Designing a minibinder for a DUF2493 domain-containing protein

The target was a DUF2493 domain-containing protein from unclassified Caudoviricetes.

Target sequence: MVKVKKAKYKRIIVAGGRDFGNYKLACKEIRKFAKELGIPLDELEVACGMAPGADNMGWNFGREFLDNRVKEMPADWENLDVENCVVGYRKGGEPYNKLAGMNRNRDMADTKRVVGVLCFWDGKSTGTQNMMKLAVDRRKTMKLKVVYYDKRQKKCGAPCTGKPSKTIFGKRK

Starting binder sequence: MKPEKVEFIISSKESFEEVKEKAKKELKKKIKLSDEEFKELLEILKPLYEIAKKGNWTMTVKYDKEDLLSIFLYPN

Predicted structure:
């Protein structure tokens, strides 16, 4: 290959609470948001963190329905050599960056081709509010949709696997 | 049932008092809410309104008491 192909996909960030567990609802809302933005699914890409809950729902959706078009954006909790750092300590004394989740959200919002942010929010999560504020700050280029959920939606859909799986994709068939 | 779904639009140019009155009016037409349930809804709406107002966005609120509340923000 002489020439590197550039991706032409439009990106939606999927974010939200760690306890959001309704994959069927997540899939429905991702499809609705893409339609509201005028994006056919074969031109859609998802970006998400790698936490449990809403991140996992977006990750699984991209693996199952978008031909593995997922931009994985894990937070780098153990990296203290960054500009935005507030050191915390785990029970065992291990240091971590308290701001890693917020840094990751900013980096994710600043990736190429983001046109929307879809948040699943329990009404309380400050990490999810941070993602909302990042979207609002970038309003010229992206739209924000927030889907509130209560305890009824905490029941698990697809499990959080941490890594993409061909089994999820083949299981659809 | 179908009558339990409500959709209305909030402009970031409206005051939160105007938003509360609009929400009260639109929800009570179609959904029976207790005063406590309405208060809880406002606790969710207020932080979203402040985010939308900072961004100068309009906000489409969709409420289904049995399922979920969704808020869709568009640039003005």
């Amino acid at each position: 290959m002489v020439k590197v192909k550039k991706a032409k996909y439009k990106r939606i960030i999927v974010a939200g609470g760690r306890d959001f567990g309704n994959y069927k609802l997540a899939c429905k809302e991702i499809r609705k948001f893409a339609k509201e933005l005028g994006i056919p699914l074969d031109e859609l890409e998802v970006a998400c963190g790698m936490a449990p809950g809403a991140d996992n729902m977006g990750w699984n959706f991209g693996r199952e329905f978008l031909d593995n078009r997922v931009k994985e954006m894990p937070a780098d909790w153990e990296n203290l050599d960054v500009e935005n750092c507030v050191v915390g300590y785990r029970k065992g004394g291990e240091p971590y960056n308290k701001l890693a989740g917020m840094n990751r959200n900013r980096d994710m919002a600043d990736t190429k081709r983001v046109v929307g942010v879809l948040c699943f929010w329990d009404g309380k999560s400050t990490g999810t509010q941070n993602m909302m504020k990042l979207a609002v700050d970038r309003r010229k280029t992206m739209k924000l949709k927030v889907v509130y959920y209560d305890k009824r939606q905490k029941k698990c859909g697809a499990p959080c696997t941490g890594k993409p799986s061909k089994t999820i994709f083949g299981k659809r068939k | 049932m179908k009558p339990e779904k409500v959709e209305f639009i909030i402009s970031s140019k409206e005051s939160f008092e105007e938003v509360k009155e609009k929400a009260k009016k639109e929800l009570k037409k179609k959904i029976k809410l207790s005063d406590e349930e309405f208060k809880e809804l406002l606790e969710i709406l207020k932080p979203l309104y402040e985010i939308a107002k900072k961004g100068n966005w309009t906000m489409t609120v969709k409420y289904d008491k049995e399922d979920l509340l969704s808020i869709f923000l568009y640039p003005n």

All structures and binding effects described here were computed rather than measured.

Design 1. Ile51Met/Leu69Ile/Asn76Arg was predicted to leave binding about the same. In the binder's second helix, Met51 kept isoleucine's contacts with target Met132 and Val136 but exchanged Lys133 for Gln129. In its third strand, Ile69 preserved the backbone hydrogen bond and packing with target Tyr148, while residue 76 made no lasting contact. Similar hydrophobic side chains apparently did similar work, and the starting binder remained the current lead.

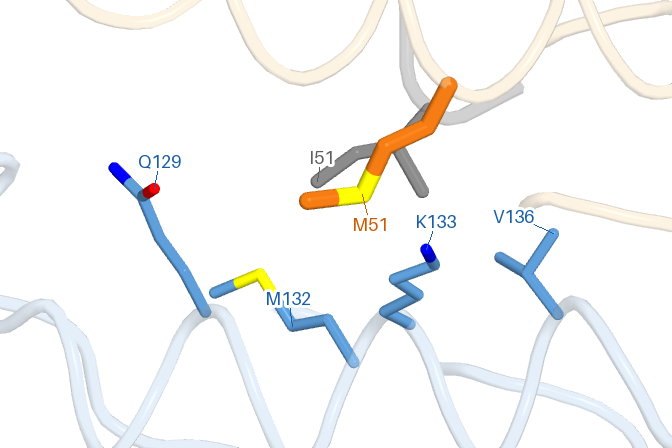
Ile51Met beside target Gln129, Met132, Lys133 and Val136, with the old side chain gray, the new one orange and target residues blue. Each close-up shows one of several predicted models, with close polar atoms joined by dashes; the text follows the consensus of the predictions, so the two can differ.

Design 2. Modelled with the target, Leu69Ala/Asn76Asp seemed neither a stronger nor a weaker binder. Ala69 only grazed target Val147 and Tyr148, losing leucine's packing and backbone hydrogen bond, and Asp76 stayed out of the interface. The lack of a penalty suggested that position 69 did not need a large side chain. Neither edit was retained.

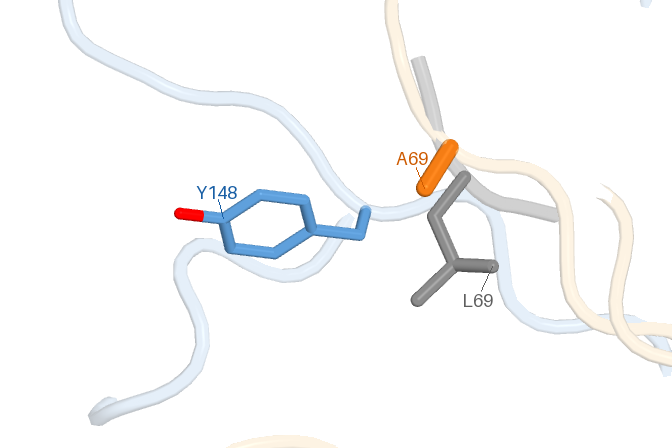
Leu69Ala near target Tyr148.

Design 3. Next to the current lead, Ile44Lys was predicted to bind far better. In the second helix, Ile44 had rested against target Trp121 and Tyr148. Lys44 left Trp121, kept the Tyr148 packing and hydrogen-bonded to that tyrosine through its own backbone. Binder Pro75 meanwhile lost contact with target Arg139. Lysine's hydrocarbon stem can lie along an aromatic ring, and the new bond may have helped seat the helix in this setting. This design became the current lead.

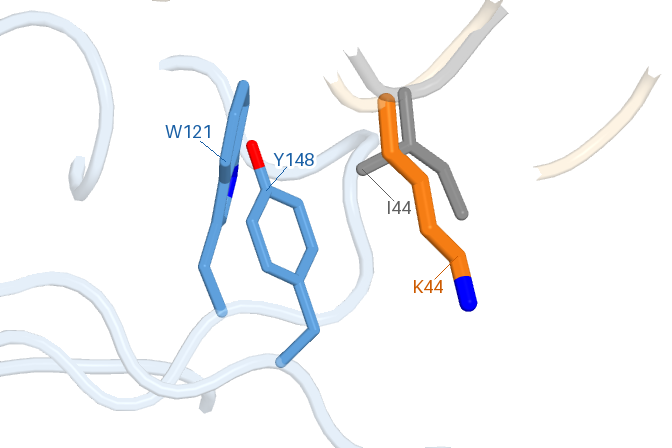
Ile44Lys beside target Trp121 and Tyr148.

Design 4. With Glu37Gln/Gly55Ala, the modelled binder held the target far more firmly. Neither residue at 37 made a persistent contact, and Ala55 merely brushed target Val136 and Arg139, giving up glycine's backbone hydrogen bond to Arg139. Binder Phe72 gained packing on target Glu36, but binder Leu48 withdrew from Trp121 and Met132, and Ile51 from Val136. These contacts did not explain the gain. Both edits lay in the second helix, which alanine might stabilize better than glycine, but neither could be credited alone. Both were carried forward.

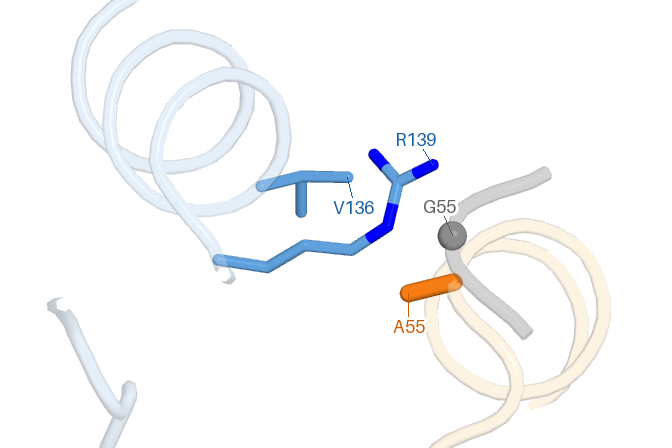
Gly55Ala near target Val136 and Arg139.

Design 5. Ile31Thr/Lys44Ile brought a large predicted impairment. Loop residue 31 had no lasting target contact in either form. Ile44 recovered target Trp121 but forfeited the hydrogen bond to Tyr148. Binder Leu48 also left Tyr148 for Trp121 and Met132, and Ile51 returned to Val136. A looser hold on Tyr148 was a possible cause, although the paired edits left this open. The current lead was kept.

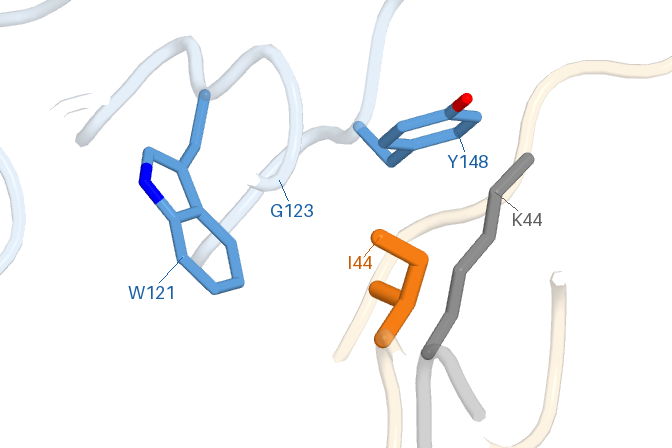
Lys44Ile beside target Trp121, Gly123 and Tyr148.

Design 6. On this prediction, Pro47Gln/Ser70His/Pro75Ser would make binding weaker. In the second helix, Gln47 turned a glancing contact with target Trp121 into packing and hydrogen-bonded to the Gly123 backbone. In the third strand, His70 kept serine's contact with target Val147, reached Lys145 and hydrogen-bonded to Glu29. Loop residue 75 moved from target Lys143 to Arg139. However, binder Asp64 approached the similarly charged Glu29, while binder Leu48 and Trp57 lost Val146 and Leu144, respectively. Repulsion and lost hydrophobic packing may have outweighed the new bonds, and the edits were dropped.

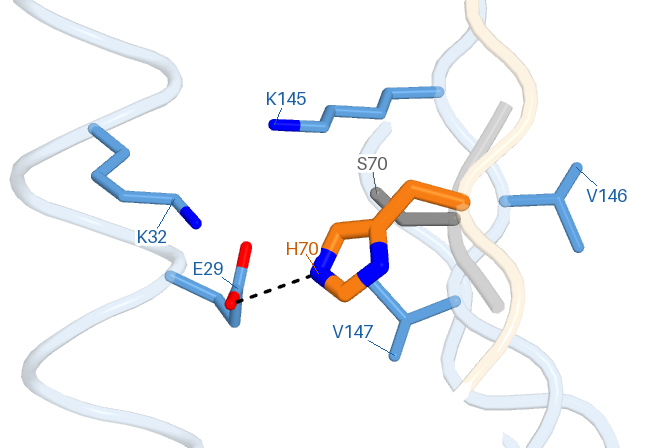
Ser70His among target Glu29, Lys32, Lys145, Val146 and Val147.

Design 7. Asp67Glu/Phe72Ile was expected to make the binder much worse. Both positions lay in the third strand. Where Asp67 had made no lasting contact, Glu67 formed a salt bridge with target Arg152 but also neared the negative Asp150. Phe72 had spanned target Phe33, Glu36, Lys143 and Lys145, whereas the shorter, branched Ile72 reached only Lys145. Either the mixed charges or the reduced packing could have contributed, and neither edit was kept.

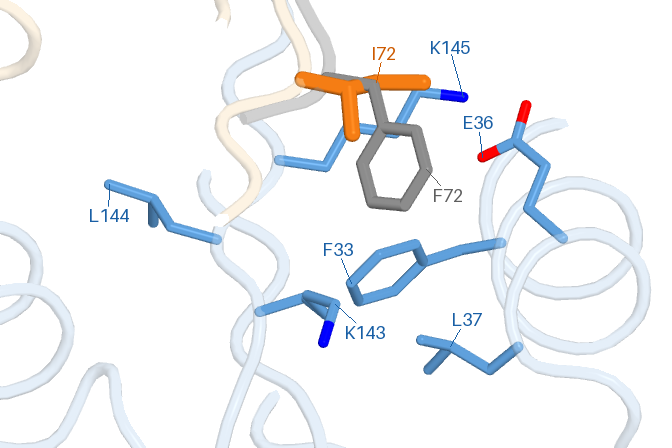
Phe72Ile near target Phe33, Glu36, Lys143 and Lys145.

Design 8. Lys44Ile alone gave a seemingly far weaker binder in the model. Ile44 again touched target Trp121 at the expense of the Tyr148 hydrogen bond, and binder Leu48 shifted from Tyr148 to Met132. Farther away, target Glu36 lost both its salt bridge with binder Lys62 and its packing with Phe72. This edit was thus sufficient for a loss like that of design 5, perhaps by shifting the whole binder. The current lead retained lysine.

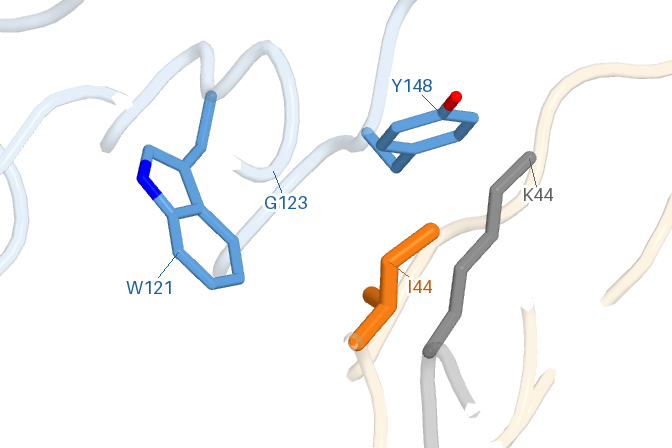
Lys44Ile with target Trp121, Gly123 and Tyr148.

Design 9. Compared with the current lead, Pro75Lys was predicted to bind worse. Near the binder's C terminus, Pro75 had lain against target Lys143, but Lys75 only skimmed Arg139 and Lys140. Proline restrains the backbone and carries no charge, so it plausibly suited this positive patch better than a flexible, positive side chain. Proline was kept.

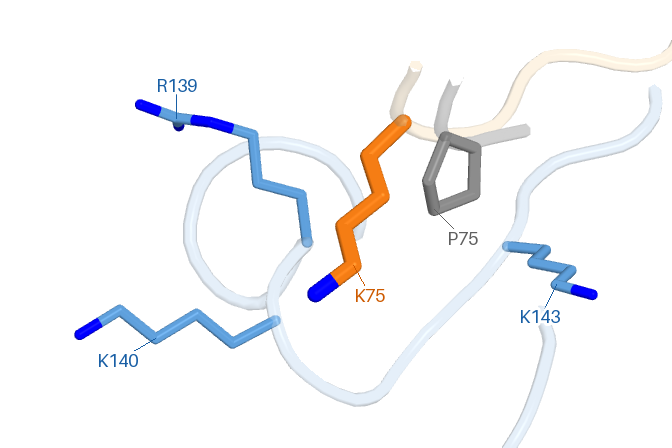
Pro75Lys near target Arg139, Lys140 and Lys143.

Design 10. With Lys44Arg/Lys62Arg/Phe72His, the computed hold on the target was far less firm. Arg44 reproduced lysine's interactions with target Tyr148. In the second strand, Arg62 maintained the salt bridge to target Glu36 but came close to the positive Lys145. The smaller, more polar His72 made only faint contact with target Phe33, Glu36 and Lys145, where phenylalanine had packed. Repulsion and poorer packing were both plausible causes, and the design was discarded.

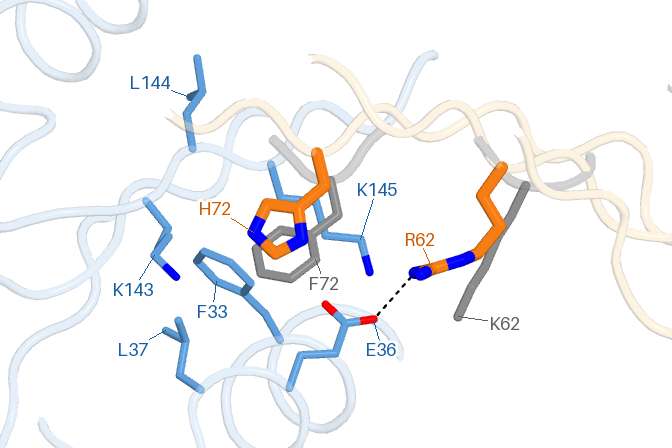
Phe72His and Lys62Arg near target Phe33, Glu36, Lys143 and Lys145.

Design 11. For Leu48Tyr/Phe72Tyr, the prediction was a large impairment. Leu48 had fitted against target Val146 and Tyr148, and Phe72 against the patch around target Phe33. The variant could not be placed reliably on the target, so its contacts were unknown. Tyrosine added bulk and a hydroxyl group at both sites, which either might have accommodated poorly. The current lead was unchanged.

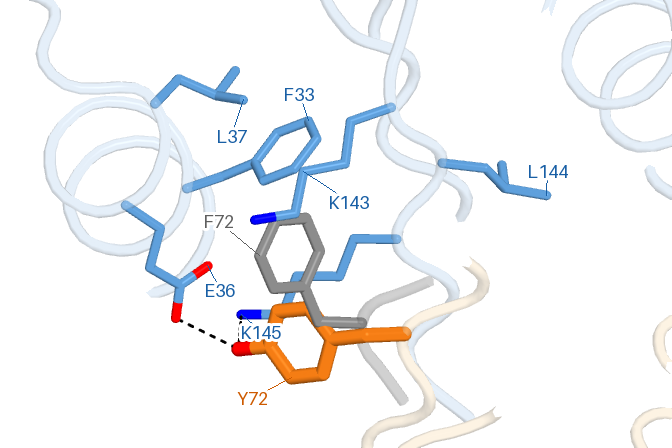
Phe72Tyr with target Phe33, Glu36, Lys143 and Lys145.

Design 12. By the calculation, Phe72Leu would weaken binding. Leu72 still met target Phe33, Glu36 and Lys145 but lost Lys143, as did binder Pro75. In this setting, a flat ring probably covered the patch, including the hydrocarbon stems of the lysines, more fully than leucine could. Phenylalanine stayed in the current lead.

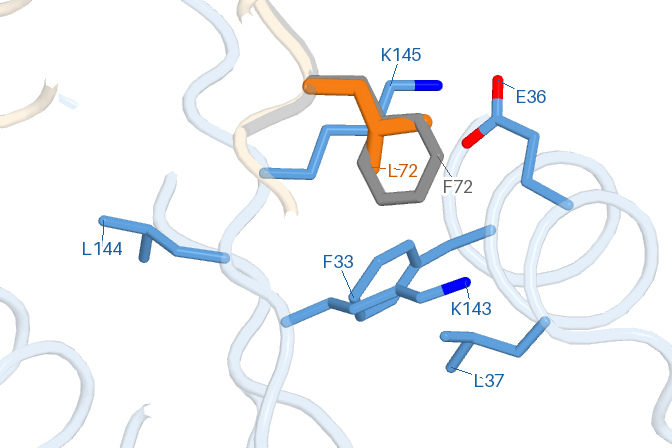
Phe72Leu beside target Phe33, Glu36, Lys143 and Lys145.

Design 13. Ala55Trp was predicted to make the binder much weaker. Trp55 packed against target Val136 and Arg139, which alanine had scarcely reached, and binder Ile51 regained Val136. However, binder Trp57 lost target Leu144. The large indole at the end of the helix may have displaced the adjoining loop, costing more than its own contacts supplied. Alanine was retained.

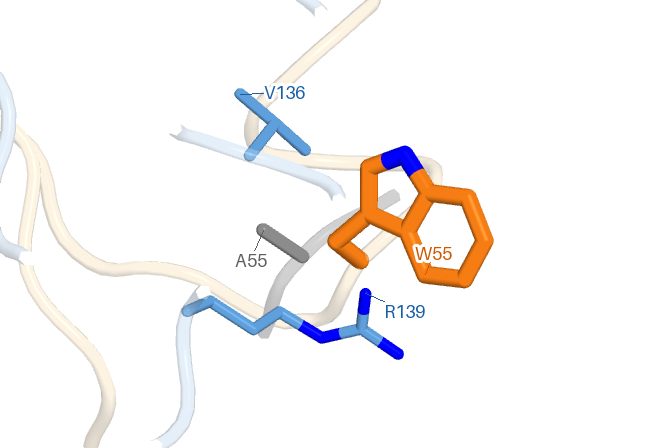
Ala55Trp beside target Val136 and Arg139.

Design 14. In the modelled complex, Leu48Tyr/Glu66Asp/Asp67Trp appeared to be a far weaker binder. Binder Glu66 and Asp67 had made no persistent contacts, whereas Leu48 had packed against target Val146 and Tyr148. No dependable binding arrangement emerged. Sharing Leu48Tyr with design 11 made crowding at that position a reasonable suspicion, although the edit was never tested alone. None of these edits was kept.

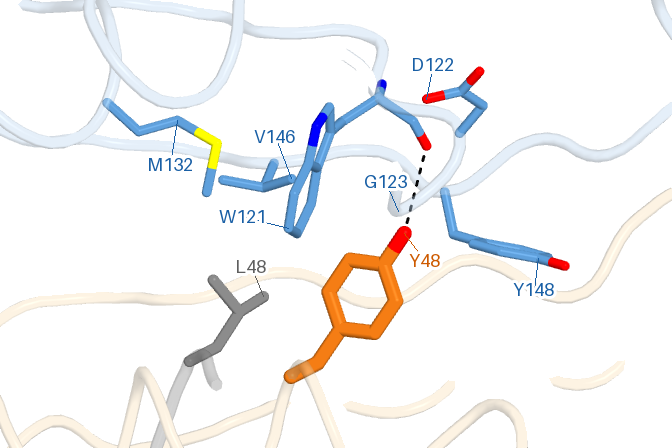
Leu48Tyr among target Trp121, Met132, Val146 and Tyr148.

Design 15. Next to the current lead, Leu68Met was expected to bind about equally well. In the third strand, Leu68 had only brushed target Tyr148, and the longer Met68 lay against Asp150. A nonpolar side chain probably had little to gain beside a carboxylate. The edit was not adopted.

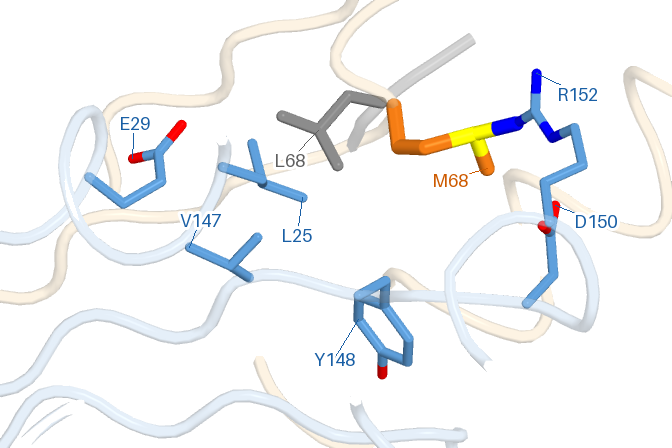
Leu68Met near target Tyr148 and Asp150.

Design 16. With Pro75Trp, the modelled binder held the target far less firmly. Trp75 traded proline's contact with target Lys143 for packing on Arg139 and Lys140, and binder Ile51 regained Val136. Since serine, lysine and tryptophan had all abandoned Lys143, proline's compact, constrained shape probably mattered more than the replacement's charge. The current lead was kept.

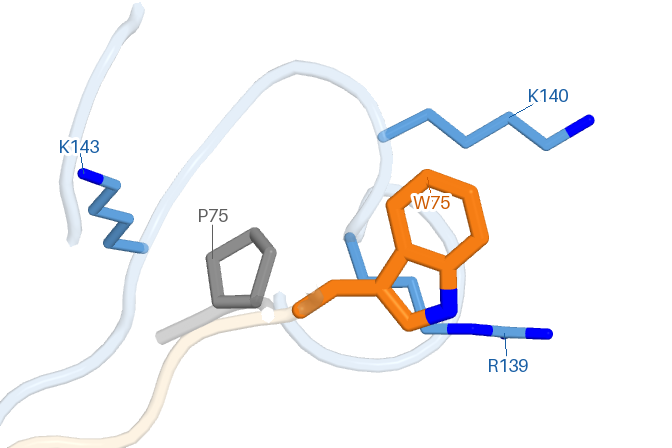
Pro75Trp near target Arg139, Lys140 and Lys143.

Design 17. Val61Ile/Leu68Gly/Phe72Leu gave a predicted impairment. Residue 61, in the second strand, stayed clear of the target, and Gly68 gave up leucine's slight contact with target Tyr148. Binder residues 72 and 75 again lost target Lys143. The resemblance to design 12 suggested that Phe72Leu could account for the decline. The edits were dropped.

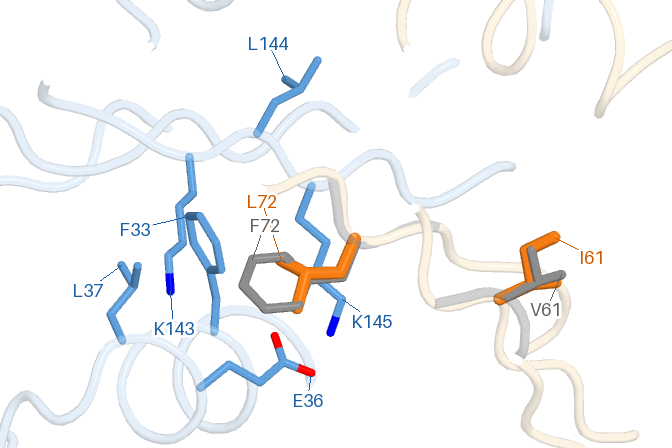
Phe72Leu and Val61Ile, with target Phe33, Glu36, Lys143 and Lys145.

Design 18. On this prediction, Pro3Leu/Lys44Ile/Phe72Leu would make binding stronger. Loop residue 3 made no lasting contact before or after. Ile44 exchanged the hydrogen bond to target Tyr148 for packing on Trp121. Binder Leu48 moved from Tyr148 to Trp121 and Met132, Ile51 gained Lys133, and Trp57 lost Arg139 and Leu144. Leu72 held target Lys143 and Lys145 but released Phe33 and Glu36. Lys44Ile and Phe72Leu had each been unfavorable alone, and the contacts did not settle why the combination differed. The helix and strand may have found a compatible new seating, or Leu3 may have acted through the fold. All three edits were kept.

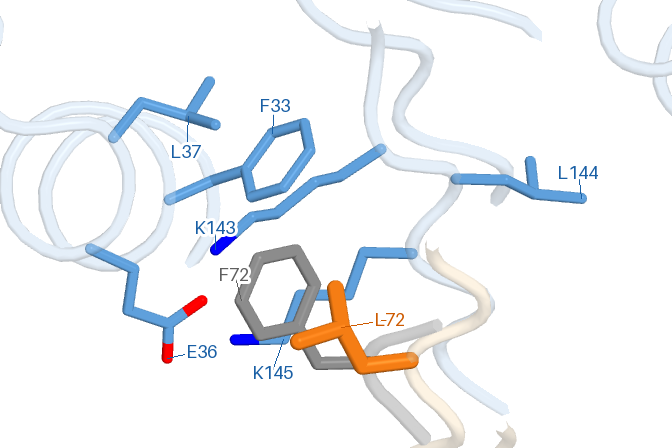
Phe72Leu with target Phe33, Glu36, Lys143 and Lys145.

Design 18 was the best overall, with a confidently modelled interface and far stronger predicted binding than the starting binder. Its net edits were Pro3Leu/Glu37Gln/Gly55Ala/Phe72Leu.

Final binder sequence: MKLEKVEFIISSKESFEEVKEKAKKELKKKIKLSDEQFKELLEILKPLYEIAKKANWTMTVKYDKEDLLSILLYPN

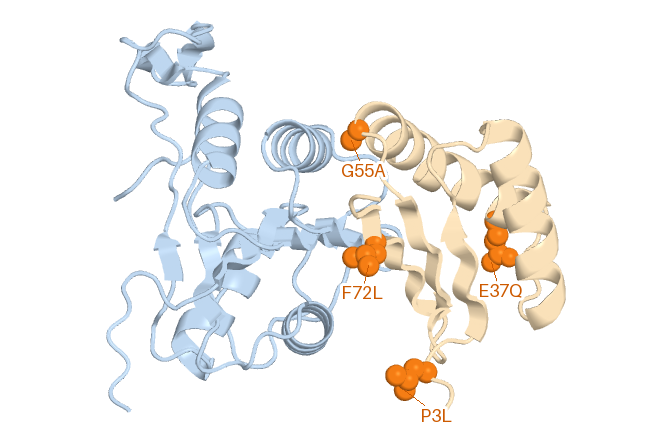
The final complex, with the target pale blue, the binder pale orange and side chains that differ from the start as orange spheres.

The predictions favored a binder that presented both a strand and a hydrophobic helix face. Binder Leu69, Ile71 and Leu73 paired through their backbones with target Tyr148, Val146 and Leu144, although position 69 tolerated other nonpolar residues. Binder Ile44, Pro47, Leu48 and Ile51 covered target Trp121, Met132, Lys133, Val136, Val146 and Tyr148, with medium-sized aliphatic side chains apparently suiting 48 and 51. Binder Trp57 lay against target Val136, Lys140 and Met142, and Tyr74 against Lys143.

Positions 44 and 72 were best judged together. Lysine at 44 was favored alongside Phe72, and phenylalanine at 72 alongside Lys44, yet the best design combined Ile44 and Leu72 with Leu3. The predictions also favored a small residue at 55 and proline at 75. They argued against tryptophan at either site and, less certainly, against tyrosine at 48, isoleucine, histidine or tyrosine at 72, and new charges beside like charges on the target. Added contacts alone did not ensure stronger predicted binding.